# Reworking a nanobody against a DUF427 domain protein, swap by swap

The target here is a DUF427 domain-containing protein, and the binder is a nanobody, a single antibody domain that grips mainly through three loops, CDR1, CDR2 and CDR3.

Target, DUF427 domain-containing protein: MAKAMWNGQTVAESESFETVEGNIYFPEESVKREFLRPSSTSSSCPWKGQARYFTLLVDGQENPDAAWYYPDPKPAARSVKHHIAFWRGVEVSK

Starting nanobody: QVQLVESGGGSAQPGGSLRLSCAVSGSINNNVAIGWFRQAPGKQRELVARIIKPNSAENYADSVKGRFTISRDNGWNTVYLQSNSLKPEDSAVYYCNVEQYKTGTIDYSNYWGQGTQVTVSS

Residues are numbered sequentially along each chain as shown, not by an antibody numbering scheme. The structures and the binding effects described below were all computed; plausible as they may be, none has been measured.

The site on the target combines aromatic surface with polar edges. Trp87, Arg88 and Gly89 lie together on one loop, with Trp6, Asn63 and Glu91 also within reach of the binder. Trp68, Tyr53 and Tyr70 provide more aromatic surface, and Asn23, Glu21, Lys48 and the stretch from Ser42 to Pro46 offer hydrogen-bonding partners.

In the starting model, the binder's CDR2 covered Trp68 and Trp87, while its CDR3 ran past Arg88 and Gly89 towards Trp6. CDR1 contributed Asn30, hydrogen-bonded to the target's Asn23, and Asn31, whose side chain reached the backbone of Arg88.

Each design below was made from the working design, meaning the best so far. A design replaced it only if it was predicted to bind better; otherwise its swaps were dropped.

## 1. Pro54 and Asn55

This design put leucine in place of Pro54 and tyrosine in place of Asn55, side by side in CDR2. It is predicted to bind far worse, so the starting nanobody remained the working design. Pro54 had packed against the target's Trp68 and Trp87, with a backbone hydrogen bond to Asn23. Asn55 had rested on Trp68, hydrogen-bonded to Tyr53 and used its backbone to hold Lys48. The model could not place either replacement reliably. Tyrosine is much larger than asparagine, so crowding is one possible reason.

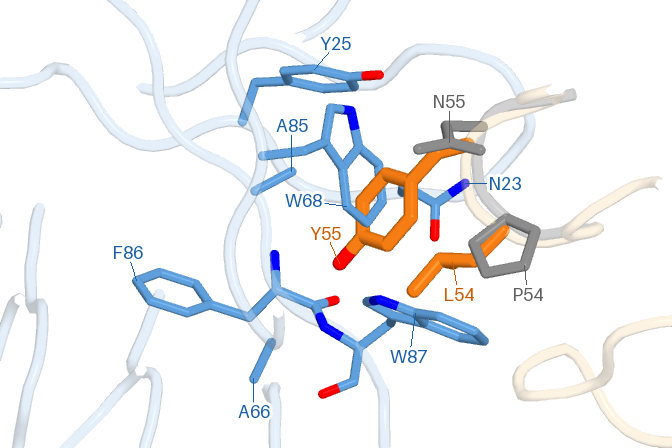
Leucine in place of Pro54 and tyrosine in place of Asn55, laid onto the earlier pose near the target's Asn23, Trp68 and Trp87, with old side chains gray, new ones orange and target residues blue. Only one of the repeated predictions is pictured each time, with dashes for its possible hydrogen bonds; the discussion ignores those that don't recur across predictions.

## 2. Ile52 and Pro54

Next came proline in place of Ile52 and alanine in place of Pro54. The pair is predicted to be strongly deleterious, and it was dropped. Ile52, also in CDR2, had packed on the target's Trp87, next to the surface covered by Pro54. Neither new residue had a dependable position in the model. Alanine is smaller than proline and probably offers the two tryptophans less to pack against, but the swap at Ile52 may matter just as much.

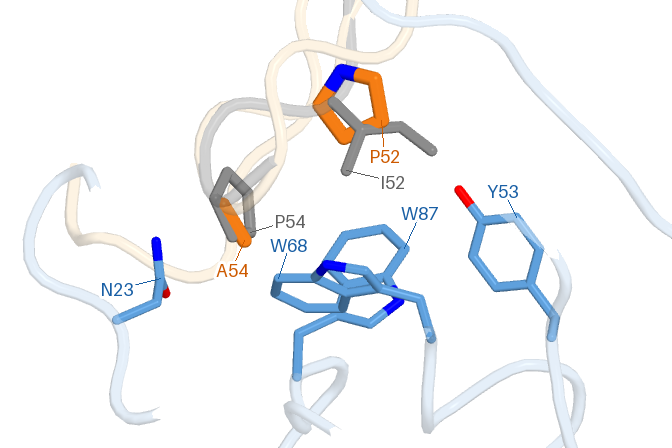
Proline in place of Ile52 and alanine in place of Pro54, laid onto the earlier pose near the target's Asn23, Tyr53, Trp68 and Trp87.

## 3. Ile52 and Ile106

Here methionine took the place of Ile52, and glutamine the place of Ile106 in CDR3. The result is a poorer predicted binder, and the working design stood. Ile106 had packed against the target's Trp6 and Asn63, at the far end of the site from CDR2. With the new side chains poorly resolved, their contacts are unknown. Glutamine is polar where an oily side chain had lain against a tryptophan, which may have cost some of the packing.

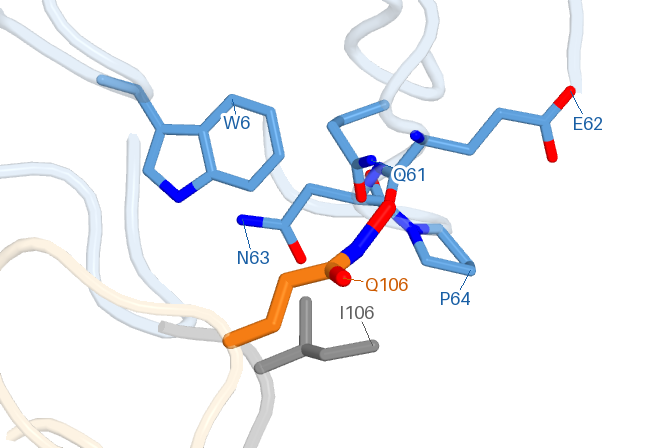
Glutamine in place of Ile106, near the target's Trp6, Glu62 and Asn63.

## 4. Ile52 and Tyr101

Methionine again replaced Ile52, this time with phenylalanine in place of Tyr101 in CDR3. The two swaps together are expected to reduce affinity greatly, and they were not kept. Tyr101 had packed on the target's Trp87 and Arg88. Phenylalanine keeps the aromatic ring but loses the hydroxyl, so a polar group beside the charged Arg88 may be worth having. The model gave no trustworthy view of either replacement, and the methionine could share the blame.

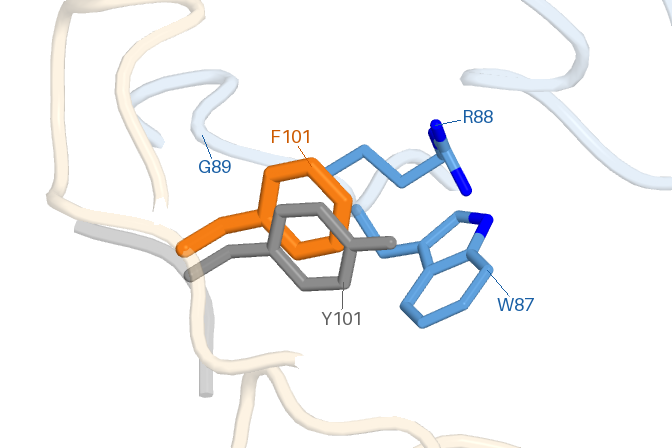
Phenylalanine in place of Tyr101, near the target's Trp87, Arg88 and Gly89.

## 5. Ile52 and Tyr101 again

Valine in place of Ile52 was joined by glycine in place of Tyr101. This design is predicted to bind much worse, leaving the working design unchanged. Both original residues had packed on the target's Trp87, and Tyr101 had also covered Arg88. Glycine has no side chain with which to do that, a likely part of the loss. Valine is only slightly smaller than isoleucine, but its own effect cannot be separated here.

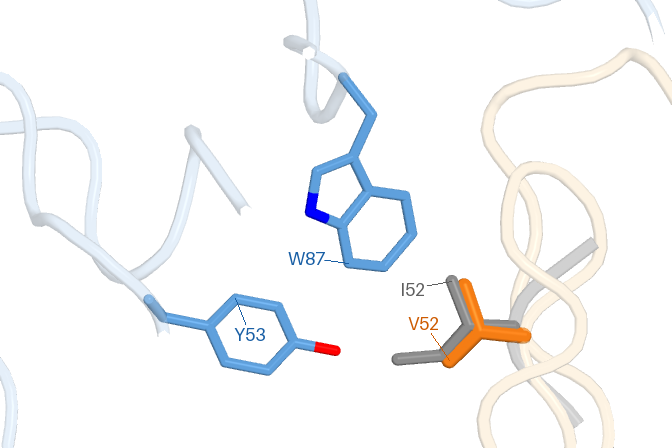
Valine in place of Ile52, near the target's Tyr53 and Trp87.

## 6. Asn59 and Lys102

Aspartate went in for Asn59, at the end of CDR2, and glycine for Lys102 in CDR3. The combination is predicted to be strongly deleterious and went no further. Neither original residue had done much at the interface: Asn59 made slight contact with the target's Ser42 and Ser43, and Lys102 only brushed Gly89. The new residues could not be placed with confidence. Those modest contacts do not explain so large a predicted loss.

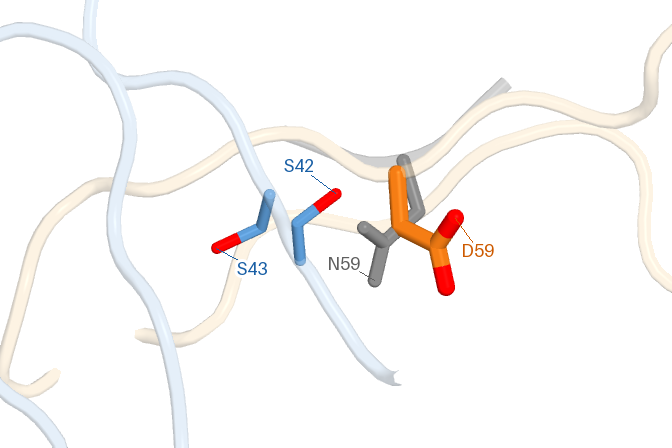
Aspartate in place of Asn59, near the target's Ser42 and Ser43.

## 7. Asn55 and Ser56

This design carried glutamine in place of Asn55 and valine in place of Ser56. It is a far poorer predicted binder, and both swaps were discarded. Asn55 had its contacts with the target's Trp68, Tyr53 and Lys48, while the side chain of Ser56 hydrogen-bonded to Glu21. How much of this survived is unclear, because the model was unsure of both new residues. Glutamine carries the same amide as asparagine on a longer chain, so length may matter at this position.

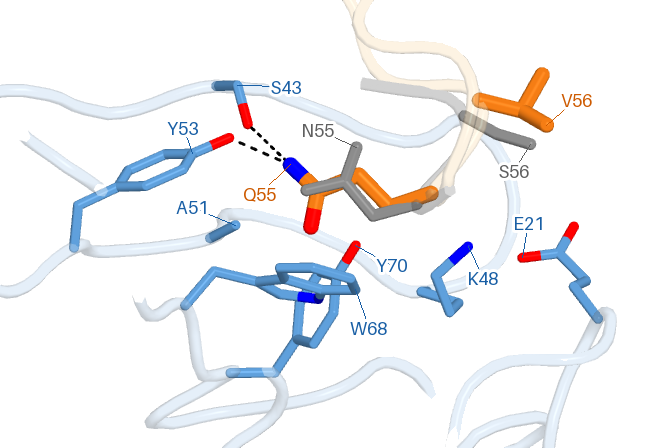
Glutamine in place of Asn55 and valine in place of Ser56, near the target's Glu21, Lys48, Tyr53 and Trp68.

## 8. Thr103 and Thr105

Two CDR3 threonines changed: leucine in place of Thr103 and tyrosine in place of Thr105. The design is predicted to bind worse, so the starting nanobody stayed in place. This time the new contacts could be read. Thr103 had packed on the target's Glu91, whereas Leu103 packed on Gly89. Thr105 had made only slight contacts, and Tyr105 gained a backbone hydrogen bond to Trp6. Asn31 now reached the backbone of Gly89. Against these gains, the binder's Arg50 came close to the target's Arg88, and repulsion between the two positive charges may be part of the cost.

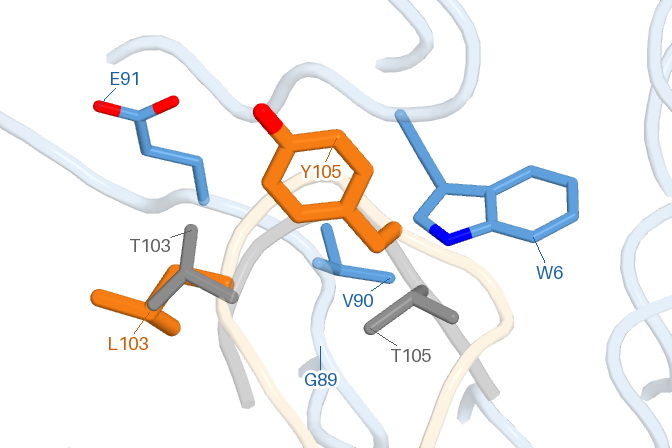
Leucine in place of Thr103 and tyrosine in place of Thr105, near the target's Trp6, Gly89 and Glu91.

## 9. Asn55, Ser56 and Thr105

Glycine replaced both Asn55 and Ser56, and valine replaced Thr105. Together the three are predicted to be strongly deleterious, and none was kept. Asn55 and Ser56 had used their side chains to hydrogen-bond to the target's Tyr53 and Glu21. Glycine has no side chain to do either, which probably contributed. Thr105 had touched Trp6, Arg88 and Gly89 only lightly, and the model did not settle where any of the replacements sat.

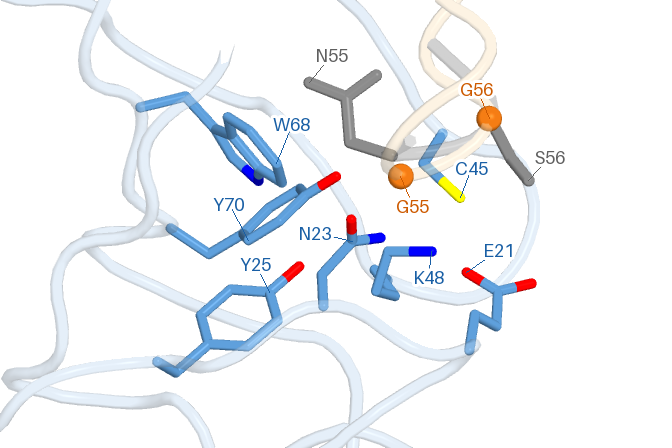
Glycine in place of both Asn55 and Ser56, near the target's Glu21, Lys48 and Trp68.

## 10. Ile52 and Ile106 again

Valine in place of Ile52 returned, now with tyrosine in place of Ile106. Affinity is expected to fall sharply, and the working design held. As before, Ile52 had packed on the target's Trp87, and Ile106 on Trp6 and Asn63. Tyrosine is considerably larger than isoleucine and may not fit the space at that end of the site. The model offered no firm pose to test that idea.

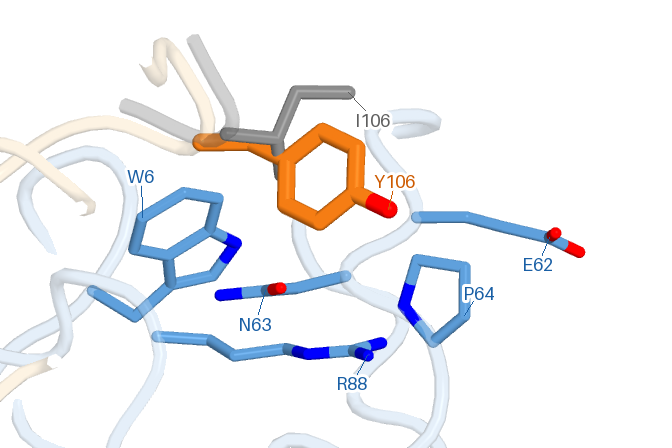
Tyrosine in place of Ile106, near the target's Trp6, Asn63 and Arg88.

## 11. Asn31 and Asn55

This design had histidine in place of Asn31, in CDR1, and serine in place of Asn55. It is predicted to bind far better than the starting nanobody and became the new working design. Asn31 had offered one hydrogen bond, to the backbone of the target's Arg88. His31 hydrogen-bonded to the backbone of Gly89 instead, and also packed on Trp87 and Gly89. Ser55 stayed against Trp68 and used its backbone to hold both Lys48 and Tyr70, though the side-chain bond to Tyr53 was gone. Asn59 also gained a hydrogen bond to the backbone of Ser42. Histidine's aromatic ring probably suits the neighbouring tryptophan, but the two swaps were not tested apart.

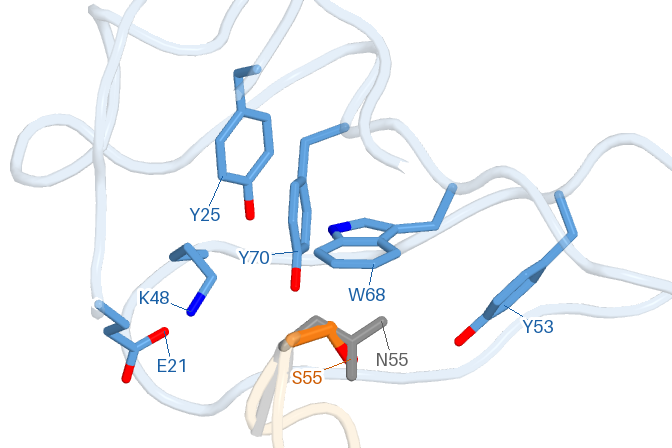
Serine in place of Asn55, near the target's Lys48, Tyr53, Trp68 and Tyr70.

## 12. Ile52, Pro54 and Glu58

Three CDR2 swaps came next: leucine in place of Ile52, arginine in place of Pro54 and tryptophan in place of Glu58. The trio is predicted to bind much worse, and the design with His31 and Ser55 was retained. Glu58 had paired backbone to backbone with the target's Ser44 and packed on Pro46. Pro54 had kept its place against Trp68 and Trp87. A long, charged arginine is a poor stand-in for a compact proline on that aromatic surface, which may explain some of the loss. None of the three was confidently placed.

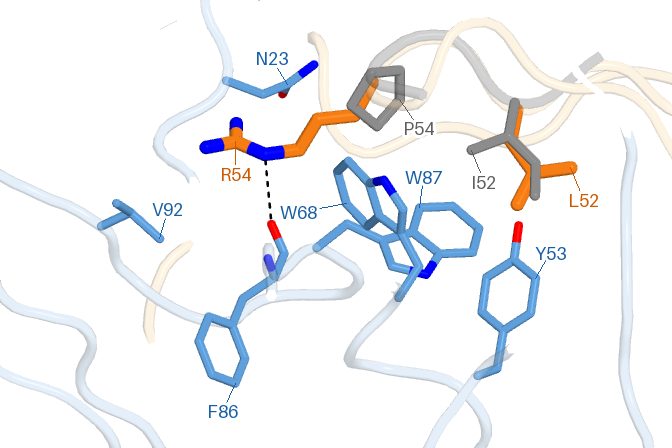
Leucine in place of Ile52 and arginine in place of Pro54, near the target's Asn23, Trp68 and Trp87.

## 13. Pro54, Glu99 and Gly104

Isoleucine replaced Pro54, aspartate replaced Glu99 and alanine replaced Gly104. This is a much poorer predicted binder, and its swaps were abandoned. Besides the familiar contacts of Pro54, the design disturbed Gly104, which had paired backbone to backbone with the target's Gly89. Glu99 had merely grazed Arg88. Alanine adds a side chain where glycine had none, and even that small addition might crowd the pairing. The model was too uncertain to show whether it did.

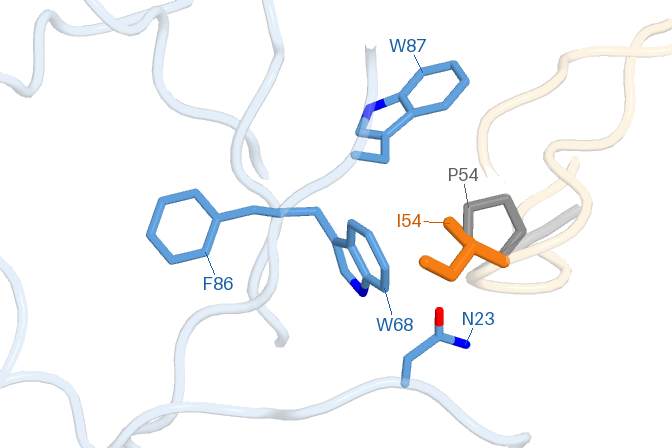
Isoleucine in place of Pro54, laid onto the earlier pose near the target's Asn23, Trp68 and Trp87.

## 14. Ser55 and Ser56

Alanine took the place of Ser55, and asparagine that of Ser56. The change is predicted to be deleterious, so both serines stayed. Most contacts survived: Ala55 kept its backbone hydrogen bonds to the target's Lys48 and Tyr70 and its packing on Trp68, and Asn56 still hydrogen-bonded to Glu21. Nearby, Ala57 now packed on Cys45, while Glu58 lost its packing on Pro46. That one visible loss is not enough to explain the result.

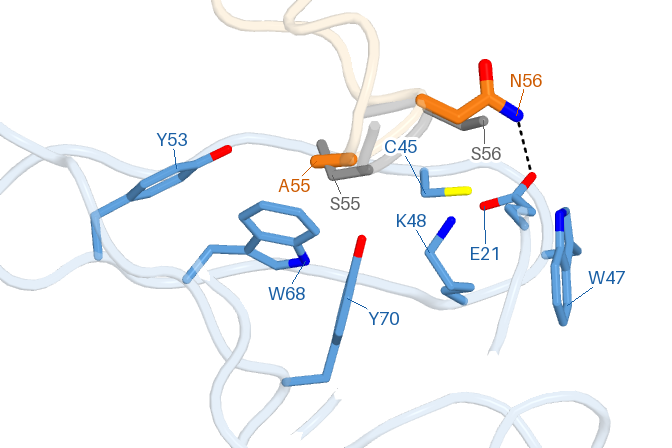
Alanine in place of Ser55 and asparagine in place of Ser56, near the target's Glu21, Lys48, Trp68 and Tyr70.

## 15. Ala57 and Thr103

Glycine in place of Ala57 was paired with isoleucine in place of Thr103. The design is predicted to be beneficial and took over as the working design. Ala57 had packed on the target's Ser43, and Gly57 made only faint contact there and with Ser44 and Cys45. Ile103 packed on Glu91, as Thr103 had, and His31 added a hydrogen bond to the backbone of Arg88. Isoleucine is larger than threonine and may cover more of its surroundings, though the pair leaves the source of the gain open.

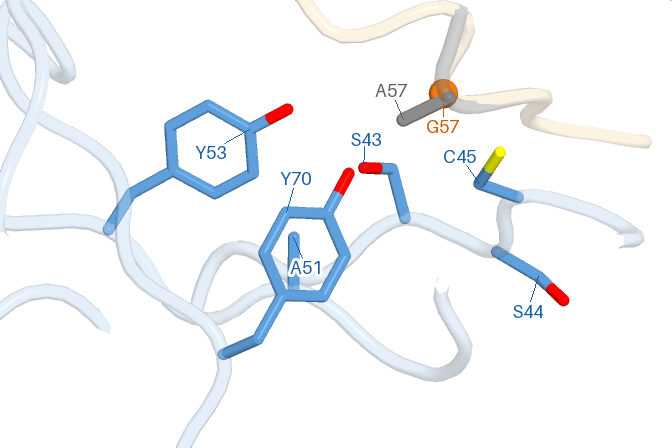
Glycine in place of Ala57, near the target's Ser43, Ser44 and Cys45.

## 16. Ile52 and Ser55

Proline was placed at Ile52 once more, and asparagine replaced Ser55. Together they are expected to reduce affinity severely, and the working design was left alone. Ile52 now packed on the target's Tyr53 as well as Trp87. Ser55 hydrogen-bonded to Tyr53, held Lys48 and Tyr70 through its backbone, and packed on Trp68. Asparagine had occupied position 55 at the start, but in a different setting, so the damage cannot be assigned to one swap. The new pose was not reliable enough to help.

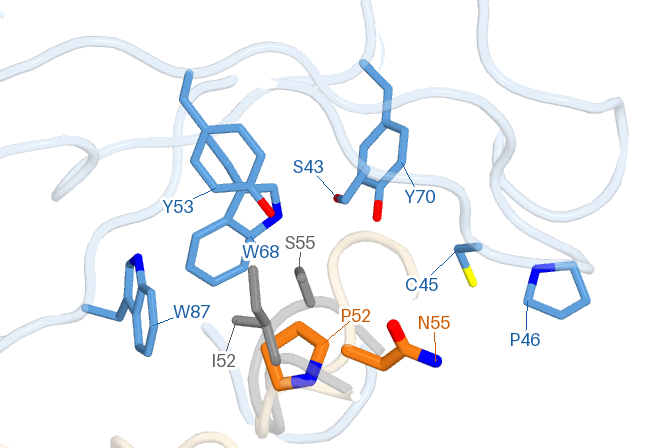
Proline in place of Ile52 and asparagine in place of Ser55, laid onto the earlier pose near the target's Tyr53, Trp68, Tyr70 and Trp87.

## 17. Ser55 and Glu58

Tyrosine replaced Ser55, and glutamine replaced Glu58. The outcome is predicted to be strongly deleterious, and neither swap went forward. Ser55 had its web of contacts with the target's Lys48, Tyr53, Trp68 and Tyr70; Glu58 had its backbone pairing with Ser44 and its packing on Pro46. Tyrosine is far bulkier than serine and may not fit among those neighbours. Where the two new side chains settled could not be told from the model.

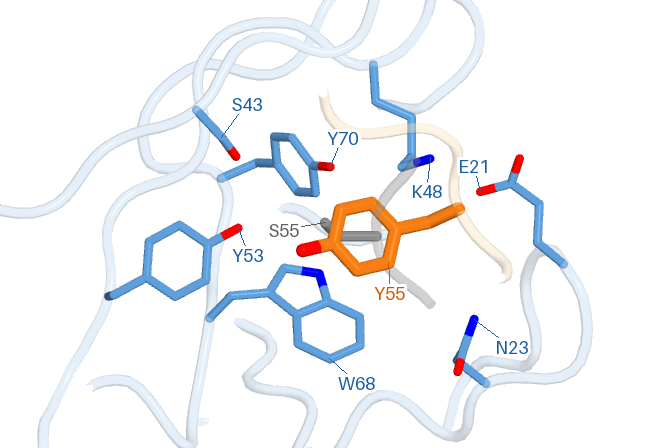
Tyrosine in place of Ser55, laid onto the earlier pose near the target's Lys48, Tyr53, Trp68 and Tyr70.

## 18. Ala33, Ser55 and Gly57

This design had tyrosine in place of Ala33 in CDR1, histidine in place of Ser55, and alanine in place of Gly57, which restored the starting residue there. It is predicted to bind better and became the working design. Ala33 had packed on the target's Trp87; Tyr33 did the same and hydrogen-bonded to Arg88. His55 hydrogen-bonded to both Tyr53 and Tyr70, packed on Trp68 and Tyr70, and kept the backbone bond to Lys48. Ala57 made only light contacts.

Elsewhere, His31 now packed on Arg88, and the binder's Arg50 no longer sat close to that like-charged residue. Ile52 lost its packing on Tyr53, and Ser56 its hydrogen bond to Glu21. Tyrosine and histidine can both pack against aromatic rings and form hydrogen bonds, which probably suits this mixed surface.

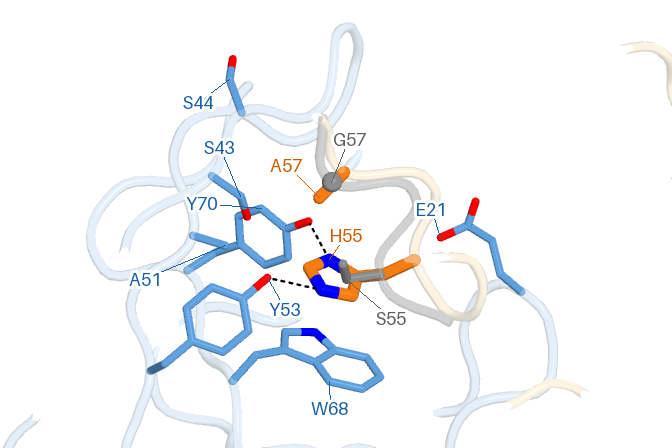
Histidine in place of Ser55 and alanine in place of Gly57, near the target's Tyr53, Trp68 and Tyr70.

## 19. Tyr33 and His55

Alanine went back in for Tyr33, and asparagine for His55, both as in the starting nanobody. The double swap is predicted to bind far worse and was rejected. Ala33 hardly met the target's Trp87 and had no bond to Arg88, while His31 lost its packing on Arg88. Asn55 kept Tyr53, Trp68 and Lys48 and added a backbone bond to Tyr70, but the side-chain contacts with Tyr70 were gone. Ser56 regained Glu21, evidently without making up the difference. Alanine is probably too small to replace what tyrosine did, though the swap at 55 may also have counted.

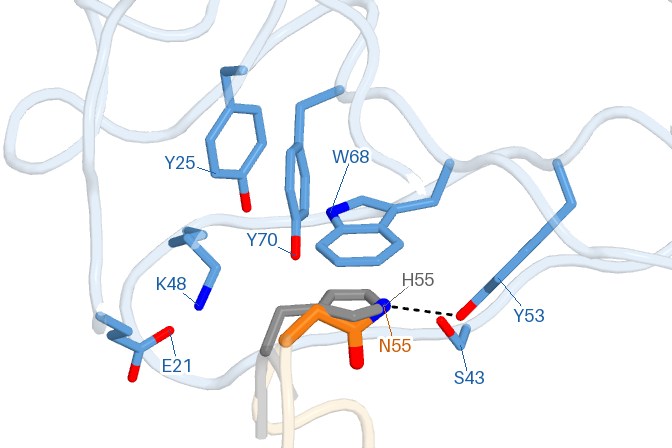
Asparagine in place of His55, near the target's Lys48, Tyr53, Trp68 and Tyr70.

## The final design

The overall best was the design with Tyr33, His55 and Ala57. It differs from the start by His31, Tyr33, His55 and Ile103, and is predicted to bind far better.

Final nanobody: QVQLVESGGGSAQPGGSLRLSCAVSGSINNHVYIGWFRQAPGKQRELVARIIKPHSAENYADSVKGRFTISRDNGWNTVYLQSNSLKPEDSAVYYCNVEQYKIGTIDYSNYWGQGTQVTVSS

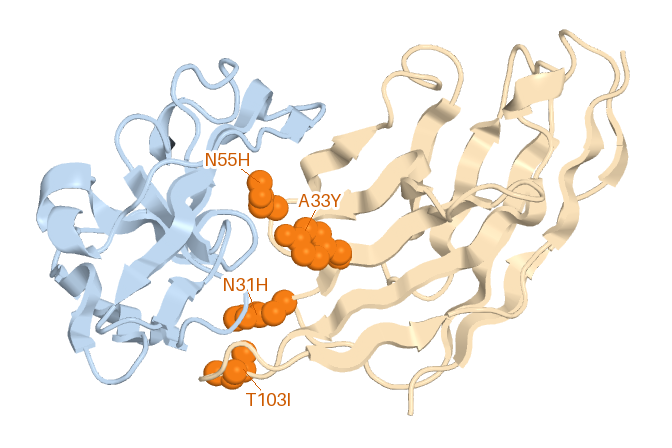
The whole final complex, with the target in pale blue, the binder in pale orange and the side chains that differ from the start as orange spheres.

## What this target wants from a binder

The predictions favor aromatic side chains that can also hydrogen-bond around the target's Trp87 and Arg88. In CDR1, histidine at 31 and tyrosine at 33 fill that role. In CDR3, Tyr101 packs on Arg88 and hydrogen-bonds to it; phenylalanine and glycine there both appeared in poorer designs, though always beside a change at Ile52.

Position 55 faces Tyr53, Trp68 and Tyr70. Histidine is in the best design and serine served well, while tyrosine, glutamine and glycine appeared only in losing combinations. Asparagine worked at the start but was part of later losses. A mid-sized polar side chain seems the safest choice.

Ile52 and Pro54 are best left alone. Every swap tried at either was part of a worse design, even oily ones such as valine or leucine at 52, so greasiness alone does not seem to be enough. Since none was tested singly, this is a caution and not a proof. The same goes for Gly104 and Glu58, which pair with the target through their backbones, and for Ile106, which gives Trp6 an oily partner where glutamine and tyrosine both fared poorly.

At 103, isoleucine against Glu91 came with a gain and leucine with a loss, each alongside another swap. Position 57 accepts glycine or alanine. The hydrogen bond from Ser56 to Glu21 looks dispensable, since the best design lacks it, yet no replacement for Ser56 appeared in a better one. Above all, the predictions advise against bulk or charge on the tryptophan-facing part of CDR2, and against placing another positive charge near Arg88.